Scientist: The target is a sporulation protein from Bacillaceae, and the sequence may cover just one of its domains.
Target sequence: MNKPLAYLREVLSNYTNEGQHYPSQLLSKIANNHYNTERDFVLDLSEQEIQYLNSILPNELSNAMESEDFPRVQQLNEVYELLF
Starting minibinder: SEEEERERREELYRILRQIMSQVDRNFQALLDAKDDSGDDDDDVVAIKAAVKSLERRVASVLDDPDTPNDDIISVIRELLELNHAIKAALARQ

Predicted starting complex, target first:
């Protein structure tokens, strides 16, 4: 699996137990479509899915930096920088 | 150790440069999307001021090898918040 998408999958898994439908929907996309790159994944996203990721990733990046988990920051940012 | 601390700082500098580059790109996209008749709304005025302020802070951080890592992290966090605001403004255009 593409490393940025593996890190994103872990992030999304922490949100599925909160009853929100976007995390499960995005996890299903990652699992079922076998994207080669994070760019291919982002191109397949709806506007609402992009908005959802933009709503959670800044805090997830900040949390990773505060934990000094710099590999995690780098991998999540490879997805985040592609989102408009 | 001293080597581990220097390595952490180098990672923070790399992240800072990456996030500042994203802010600059998205801010330029926002400016390009606006009507060039000179009628900026309040959101764009605030974003312009924040970009200018954070560019100065980024330059200061990069020029000062004694900046505490927590201060670098704080600047990166503010850049992420600004980037989110810019993306939200782009979506409203």
The structures and binding results discussed here all come out of computation; none is a laboratory measurement. The first candidate makes two substitutions in the binder's helix 1, p.Arg8Asn and p.Asn26Met. How does it fare?

Colleague: The pair is predicted to be harmless, with no real gain, so the parent sequence stays as it is. Arg8 forms a salt bridge with the target's Glu68 and packs against its Phe70. Asn8 still hydrogen-bonds to Glu68 and touches Phe70. Asn26 has no steady contact, whereas Met26 packs on the target's Phe84. Elsewhere, the binder's Arg25 and Asn83 each lose a hydrogen bond. These gains and losses may roughly cancel.

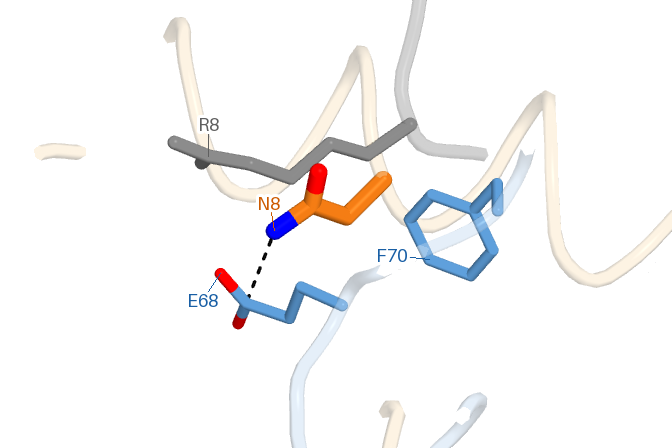
Close-up of p.Arg8Asn, with the old side chain in gray, the new one in orange and the target's Glu68 and Phe70 in blue. Dashes in these pictures mark polar contacts in a single prediction; the description keeps to bonds found in a majority of the models.

Scientist: Next is p.Ile15Leu, also in helix 1. What does swapping one aliphatic side chain for another do?

Colleague: It is predicted to strengthen binding, so Leu15 enters the parent sequence. Ile15 packs on the target's Phe70 and Val73; Leu15 keeps both and adds Gln74. Around it, Arg8 and Asn26 gain hydrogen bonds to Glu68 and Glu81 of the target, while Arg25, Asn83 and His84 each lose one. Since the two residues are equally greasy and similar in size, the different branching probably lets leucine fit this patch better.

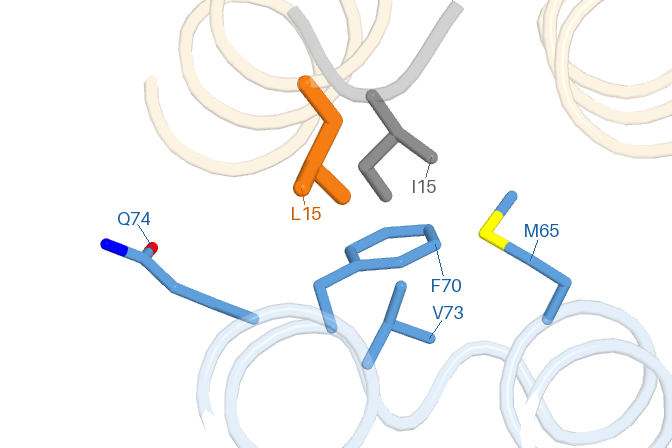
Close-up of p.Ile15Leu with the target's Met65, Phe70, Val73 and Gln74.

Scientist: The next candidate pairs p.Ile19His in helix 1 with p.Leu90Gln in helix 3. Does the parent sequence tolerate them?

Colleague: No, together they are predicted to be very harmful, and neither is kept. Ile19 only grazes the target's Asn77, while His19 hydrogen-bonds to it and packs on Tyr80. Leu90 packs on the target's Phe84, but Gln90 holds no steady contact. Arg8 also loses its bond to the backbone of Glu68. Losing a nonpolar side chain beside Phe84 may hurt, though the pair can't be separated here.

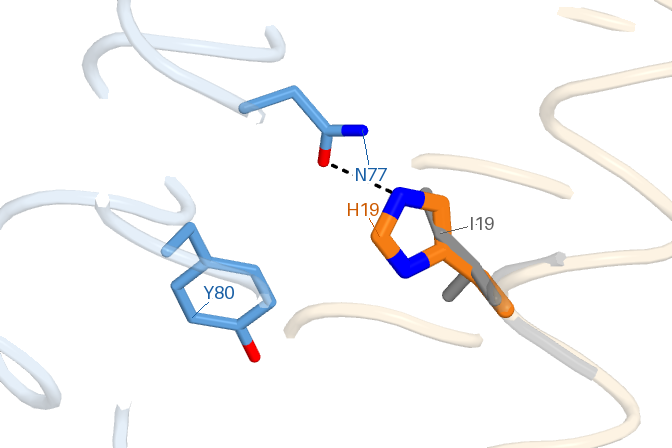
Close-up of p.Ile19His, the old binder laid onto the new pose, with the target's Asn77 and Tyr80.

Scientist: What about p.Lys87Glu in helix 3, which reverses a charge?

Colleague: This one is expected to be a weaker binder, so Lys87 stays. Lys87 hydrogen-bonds to the target's backbone at Tyr80 and Leu83 and packs on Tyr80 and Phe84. Glu87 instead bonds to Asn54 and packs on Asn54 and Phe84, giving up both backbone bonds. A negative side chain probably suits this spot poorly, with the target's own Glu81 nearby.

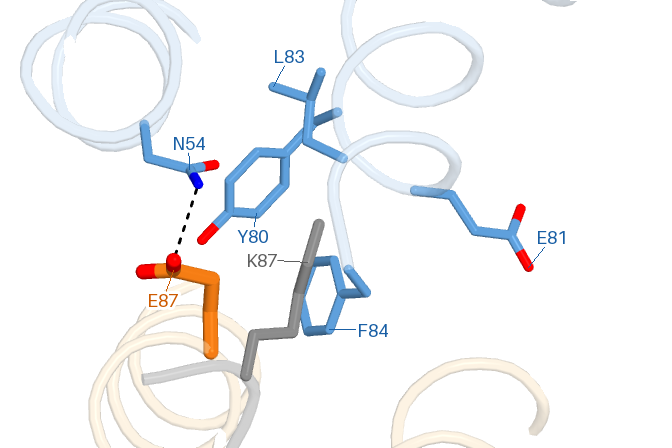
Close-up of p.Lys87Glu with the target's Asn54, Tyr80, Glu81, Leu83 and Phe84.

Scientist: And p.Leu80Tyr, also in helix 3?

Colleague: It is predicted to weaken binding severely, and the parent sequence keeps Leu80. That leucine packs on the target's Leu61. Tyr80 leaves Leu61 and packs on Met65, Val73 and Asn77 instead. Meanwhile the binder's Ile73 loses its contacts with Met65 and Glu68, and Arg8 loses its bond to the Glu68 backbone. The larger ring may be crowding its neighbors, so new contacts don't make up for the disturbance.

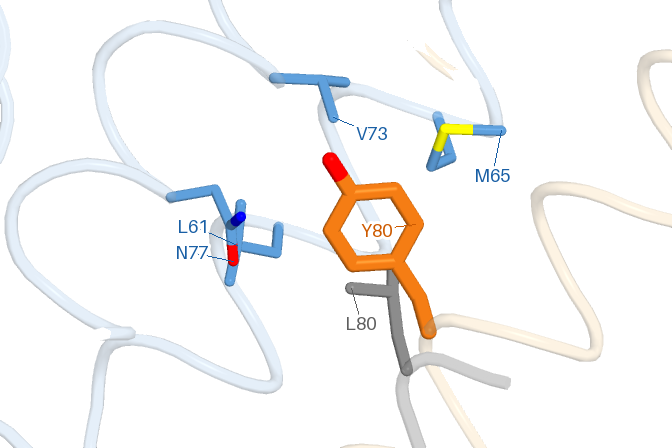
Close-up of p.Leu80Tyr with the target's Leu61, Met65, Val73 and Asn77.

Scientist: Back in helix 1, p.Arg25Phe removes a charge. Is that costly?

Colleague: Apparently not: binding is predicted to be about the same, and Arg25 remains. It forms a salt bridge with the target's Glu81, and Phe25 finds no steady contact at all. One would expect some loss, and the contacts don't explain why none appears. Perhaps this salt bridge contributes little overall.

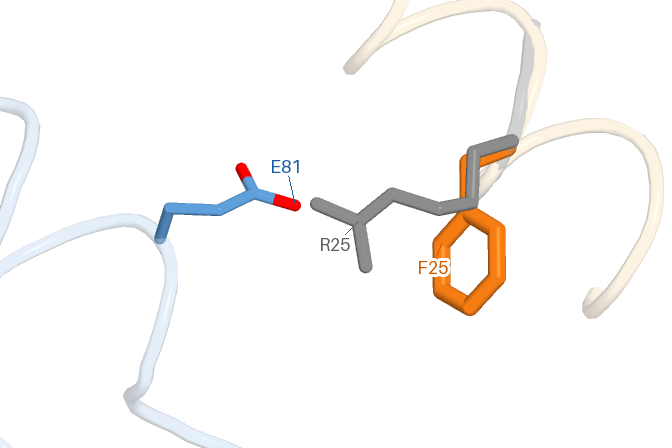
Close-up of p.Arg25Phe with the target's Glu81.

Scientist: Now p.Asp39Glu, in a loop of the binder.

Colleague: That substitution is predicted to be harmless and brings no advantage, so Asp39 stays. Neither residue has a steady contact with the target, and both are negatively charged, which probably accounts for the lack of effect.

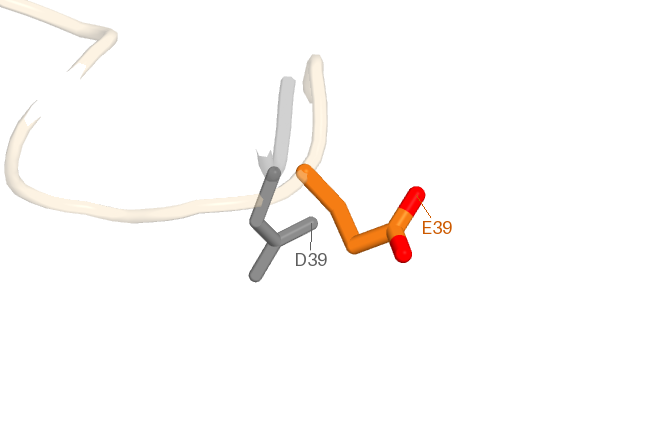
Close-up of p.Asp39Glu, where no target residue is close enough to be drawn.

Scientist: The next candidate brings p.Ile19His together with p.Ile73Leu in helix 3. How does this combination do?

Colleague: It is expected to be a much weaker binder, and the parent sequence is unchanged. His19 merely brushes Met65, Val73 and Asn77 of the target this time. Ile73 packs on the target's Met65, Glu68 and Phe70, but Leu73 retains only Glu68. Arg8, Asn26 and Asn83 each lose a hydrogen bond as well. The shrinking nonpolar contact at position 73 may be part of the cause, but blame can't be divided between the two substitutions.

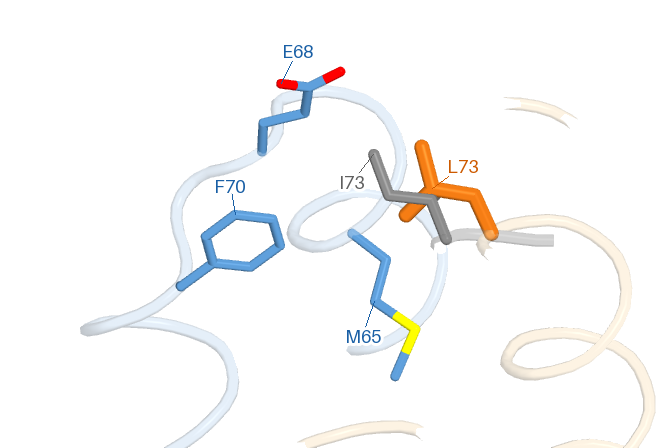
Close-up of p.Ile73Leu with the target's Met65, Glu68 and Phe70.

Scientist: Then there is p.Leu80Lys with p.Leu90Gln, both in helix 3.

Colleague: The pair is predicted to be strongly harmful, so both leucines stay. Lys80 still packs on the target's Leu61, adds Ser62 and Met65, and hydrogen-bonds to Ser62. Gln90 again loses the contact with Phe84. Ile73 loses Met65 and Glu68, and Arg77 loses its bond to Ser62. Putting a charge and an amide where two greasy side chains sat is the likely problem, though their shares are unknown.

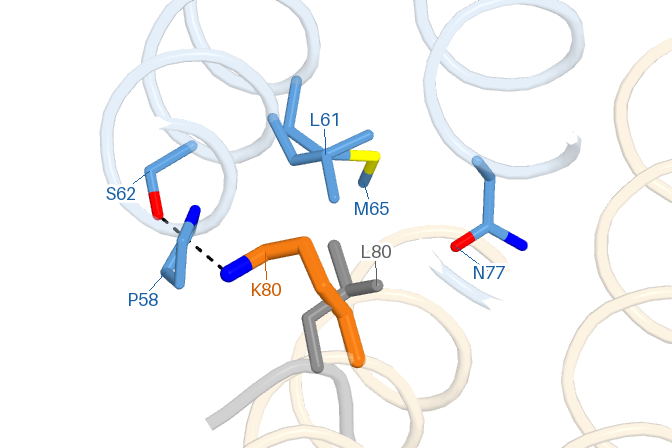
Close-up of p.Leu80Lys with the target's Pro58, Leu61, Ser62, Met65 and Asn77.

Scientist: What does p.Arg77Thr do, in the same helix?

Colleague: Little: it is predicted to be harmless, and Arg77 is retained. The arginine has a salt bridge with the target's Glu66, a hydrogen bond to Ser62 and packing on Met65. Thr77 is too short to do more than graze Met65. Leu80 does gain a contact with Met65, which may offset part of the loss.

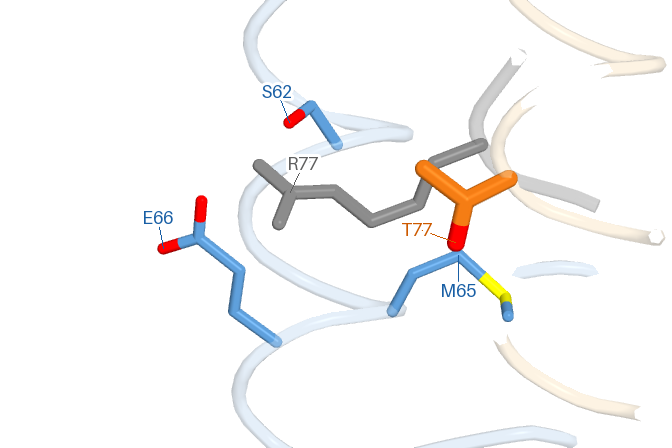
Close-up of p.Arg77Thr with the target's Ser62, Met65 and Glu66.

Scientist: Position 26 in helix 1 comes up again, now as p.Asn26Asp.

Colleague: No meaningful change is predicted, so the parent sequence keeps Asn26. That residue hydrogen-bonds to the target's Glu81. Asp26 drops this bond, as like charges would suggest, and packs on Phe84. Lys87 gains a bond to the target's Asn54 while Asn83 loses one to Glu81, so the contacts look roughly balanced.

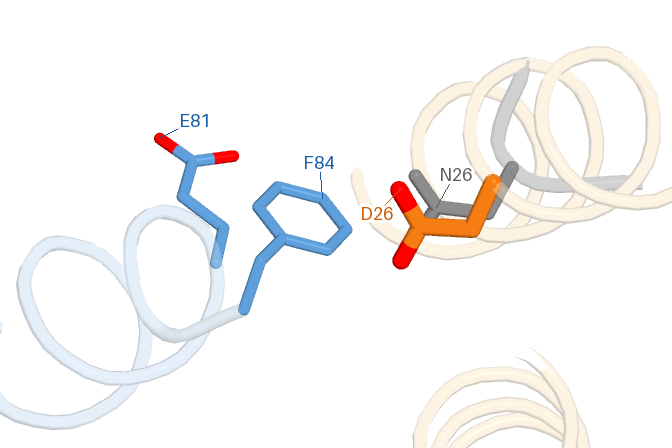
Close-up of p.Asn26Asp with the target's Glu81 and Phe84.

Scientist: Another helix 1 pair follows: p.Glu11Ala and p.Ile19Val.

Colleague: Together they are predicted to be harmless, but they offer no gain and aren't adopted. Glu11 packs on the target's Phe70, which Ala11 barely reaches. Val19, like Ile19, only skims Asn77. Arg14 and Gln18 pick up contacts with Gln74, and Leu80 with Met65, while Arg8 and Ile73 lose some. Those shifts may even out.

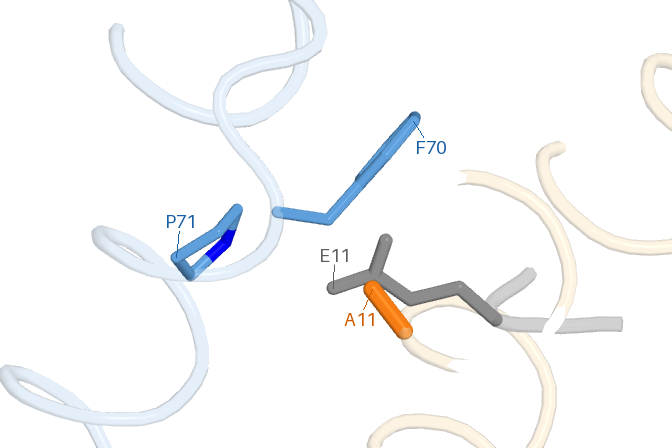
Close-up of p.Glu11Ala with the target's Phe70 and Pro71.

Scientist: Next, p.Ala91Arg, near the end of helix 3.

Colleague: This is expected to be a stronger binder, and Arg91 joins Leu15 in the parent sequence. Ala91 has no steady contact, while Arg91 packs on the target's Phe84. Leu80 also gains Met65, although Arg77 loses its bond to Ser62. The likeliest reason is size: a long side chain reaches a surface that alanine can't.

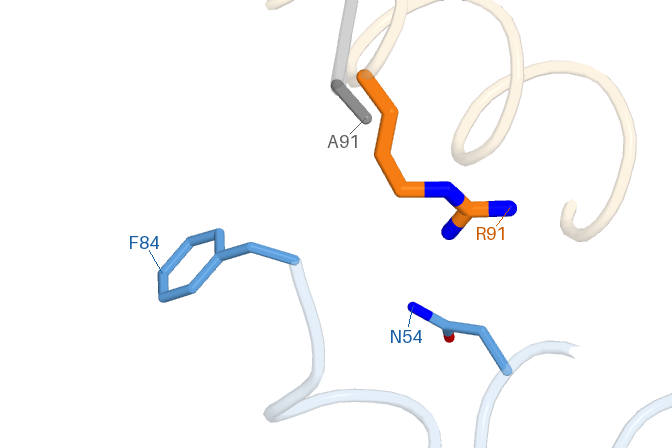
Close-up of p.Ala91Arg with the target's Asn54 and Phe84.

Scientist: And p.Arg8Lys, which keeps the positive charge in helix 1?

Colleague: It is predicted to be harmless, no better than the parent sequence, so Arg8 stays. Lysine forms the same salt bridge with the target's Glu68 and packs on the same Phe70. Matching charge and matching contacts fit the unchanged prediction.

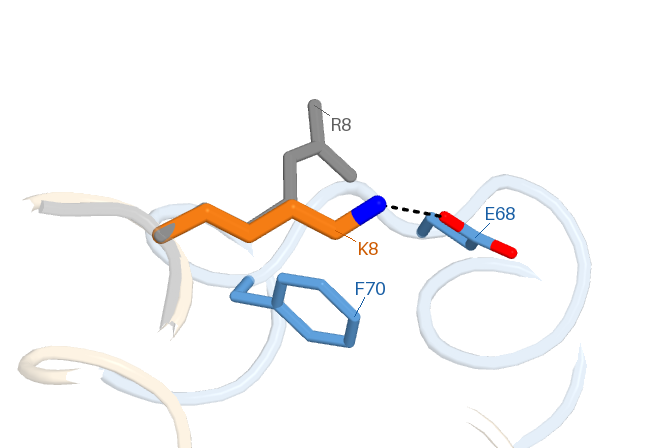
Close-up of p.Arg8Lys with the target's Glu68 and Phe70.

Scientist: The following candidate joins p.Gln18Thr in helix 1 to p.His84Phe in helix 3.

Colleague: The pair is predicted to be helpful, and both substitutions enter the parent sequence. Gln18 only grazes the target's Gln74 and Glu78, and Thr18 has no steady contact. His84 packs on Pro58 and Tyr80 and hydrogen-bonds to Tyr80. The binder's Phe84 gives up that bond but packs on Pro58, Leu61 and Tyr80. Leu80 moves from Met65 to Leu61. A nonpolar ring probably suits this greasy patch, but the gain belongs to the pair, since neither change is tested alone.

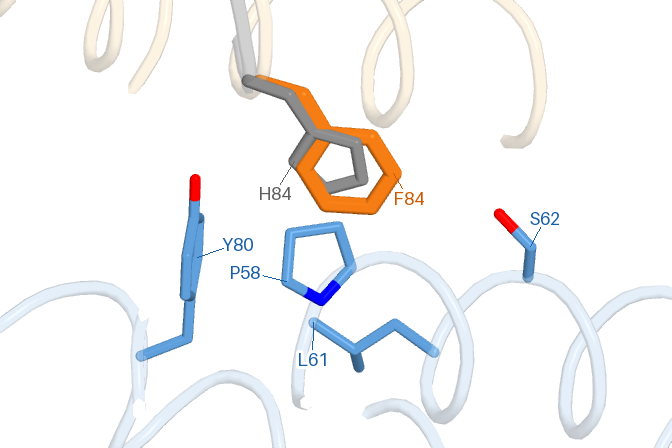
Close-up of p.His84Phe with the target's Pro58, Leu61, Ser62 and Tyr80.

Scientist: What about p.Gln22Tyr in helix 1?

Colleague: Binding is predicted to stay about the same, so Gln22 remains. It hydrogen-bonds to the target's Asn77 and packs on Glu81. Tyr22 bonds to Glu78 instead and packs on Glu78 and Glu81. One polar contact replaces another, which may be why little changes.

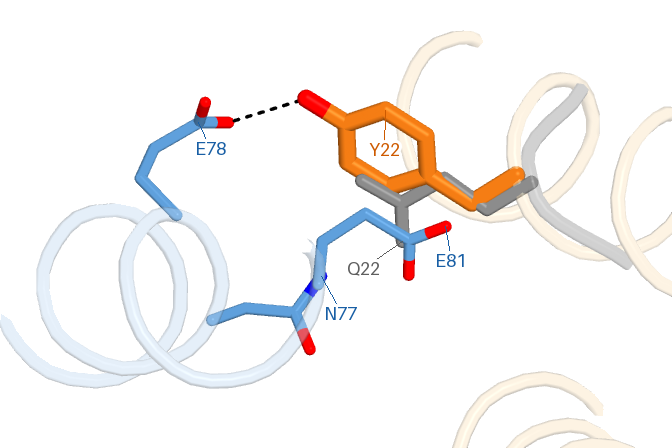
Close-up of p.Gln22Tyr with the target's Asn77, Glu78 and Glu81.

Scientist: So which sequence is the best overall?

Colleague: The parent sequence as it now stands, carrying p.Ile15Leu, p.Gln18Thr, p.His84Phe and p.Ala91Arg. It is expected to be a far stronger binder than the starting minibinder.
Best sequence: SEEEERERREELYRLLRTIMSQVDRNFQALLDAKDDSGDDDDDVVAIKAAVKSLERRVASVLDDPDTPNDDIISVIRELLELNFAIKAALRRQ

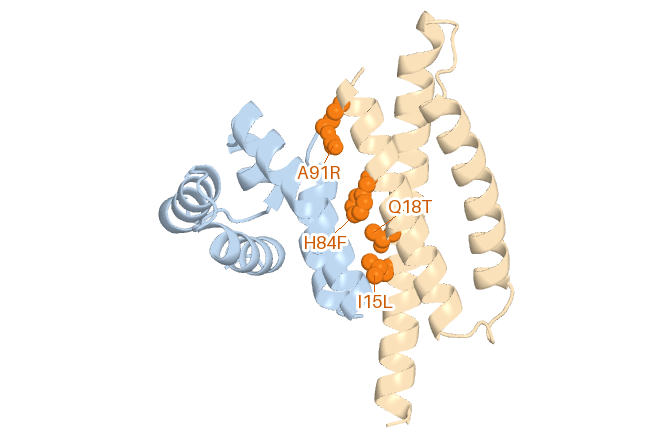
The whole final complex, with the target in pale blue, the binder in pale orange and the side chains that differ from the start as orange spheres.

Scientist: What does this target want from a binder?

Colleague: The predictions favor two helices with a greasy core. In helix 1, leucine at 15 suits the target's Phe70, Val73 and Gln74. In helix 3, Leu80 sits against Leu61 and should stay: tyrosine there is strongly harmful alone, and lysine fails alongside p.Leu90Gln. Keeping Ile73 and Leu90 nonpolar looks prudent, though their substitutions are only tried in pairs. Phenylalanine at 84 appears to suit Pro58, Leu61 and Tyr80, with the same caution.

Scientist: And the charged and polar positions?

Colleague: Positive charge is favored at 87, where lysine bonds to the target's backbone near its end and glutamate weakens predicted binding. A long arginine at 91 helps, reaching Asn54 and Phe84 in the final model. Positions 8, 22, 25, 26 and 77 are more forgiving: their contacts look sensible, yet the replacements tried there change little. At 19, valine is tolerated beside p.Glu11Ala, while histidine appears only in two poor pairs, so it is best avoided without being proven at fault. Above all, the predictions warn against polar or bulky replacements in the greasy core, even when they add contacts.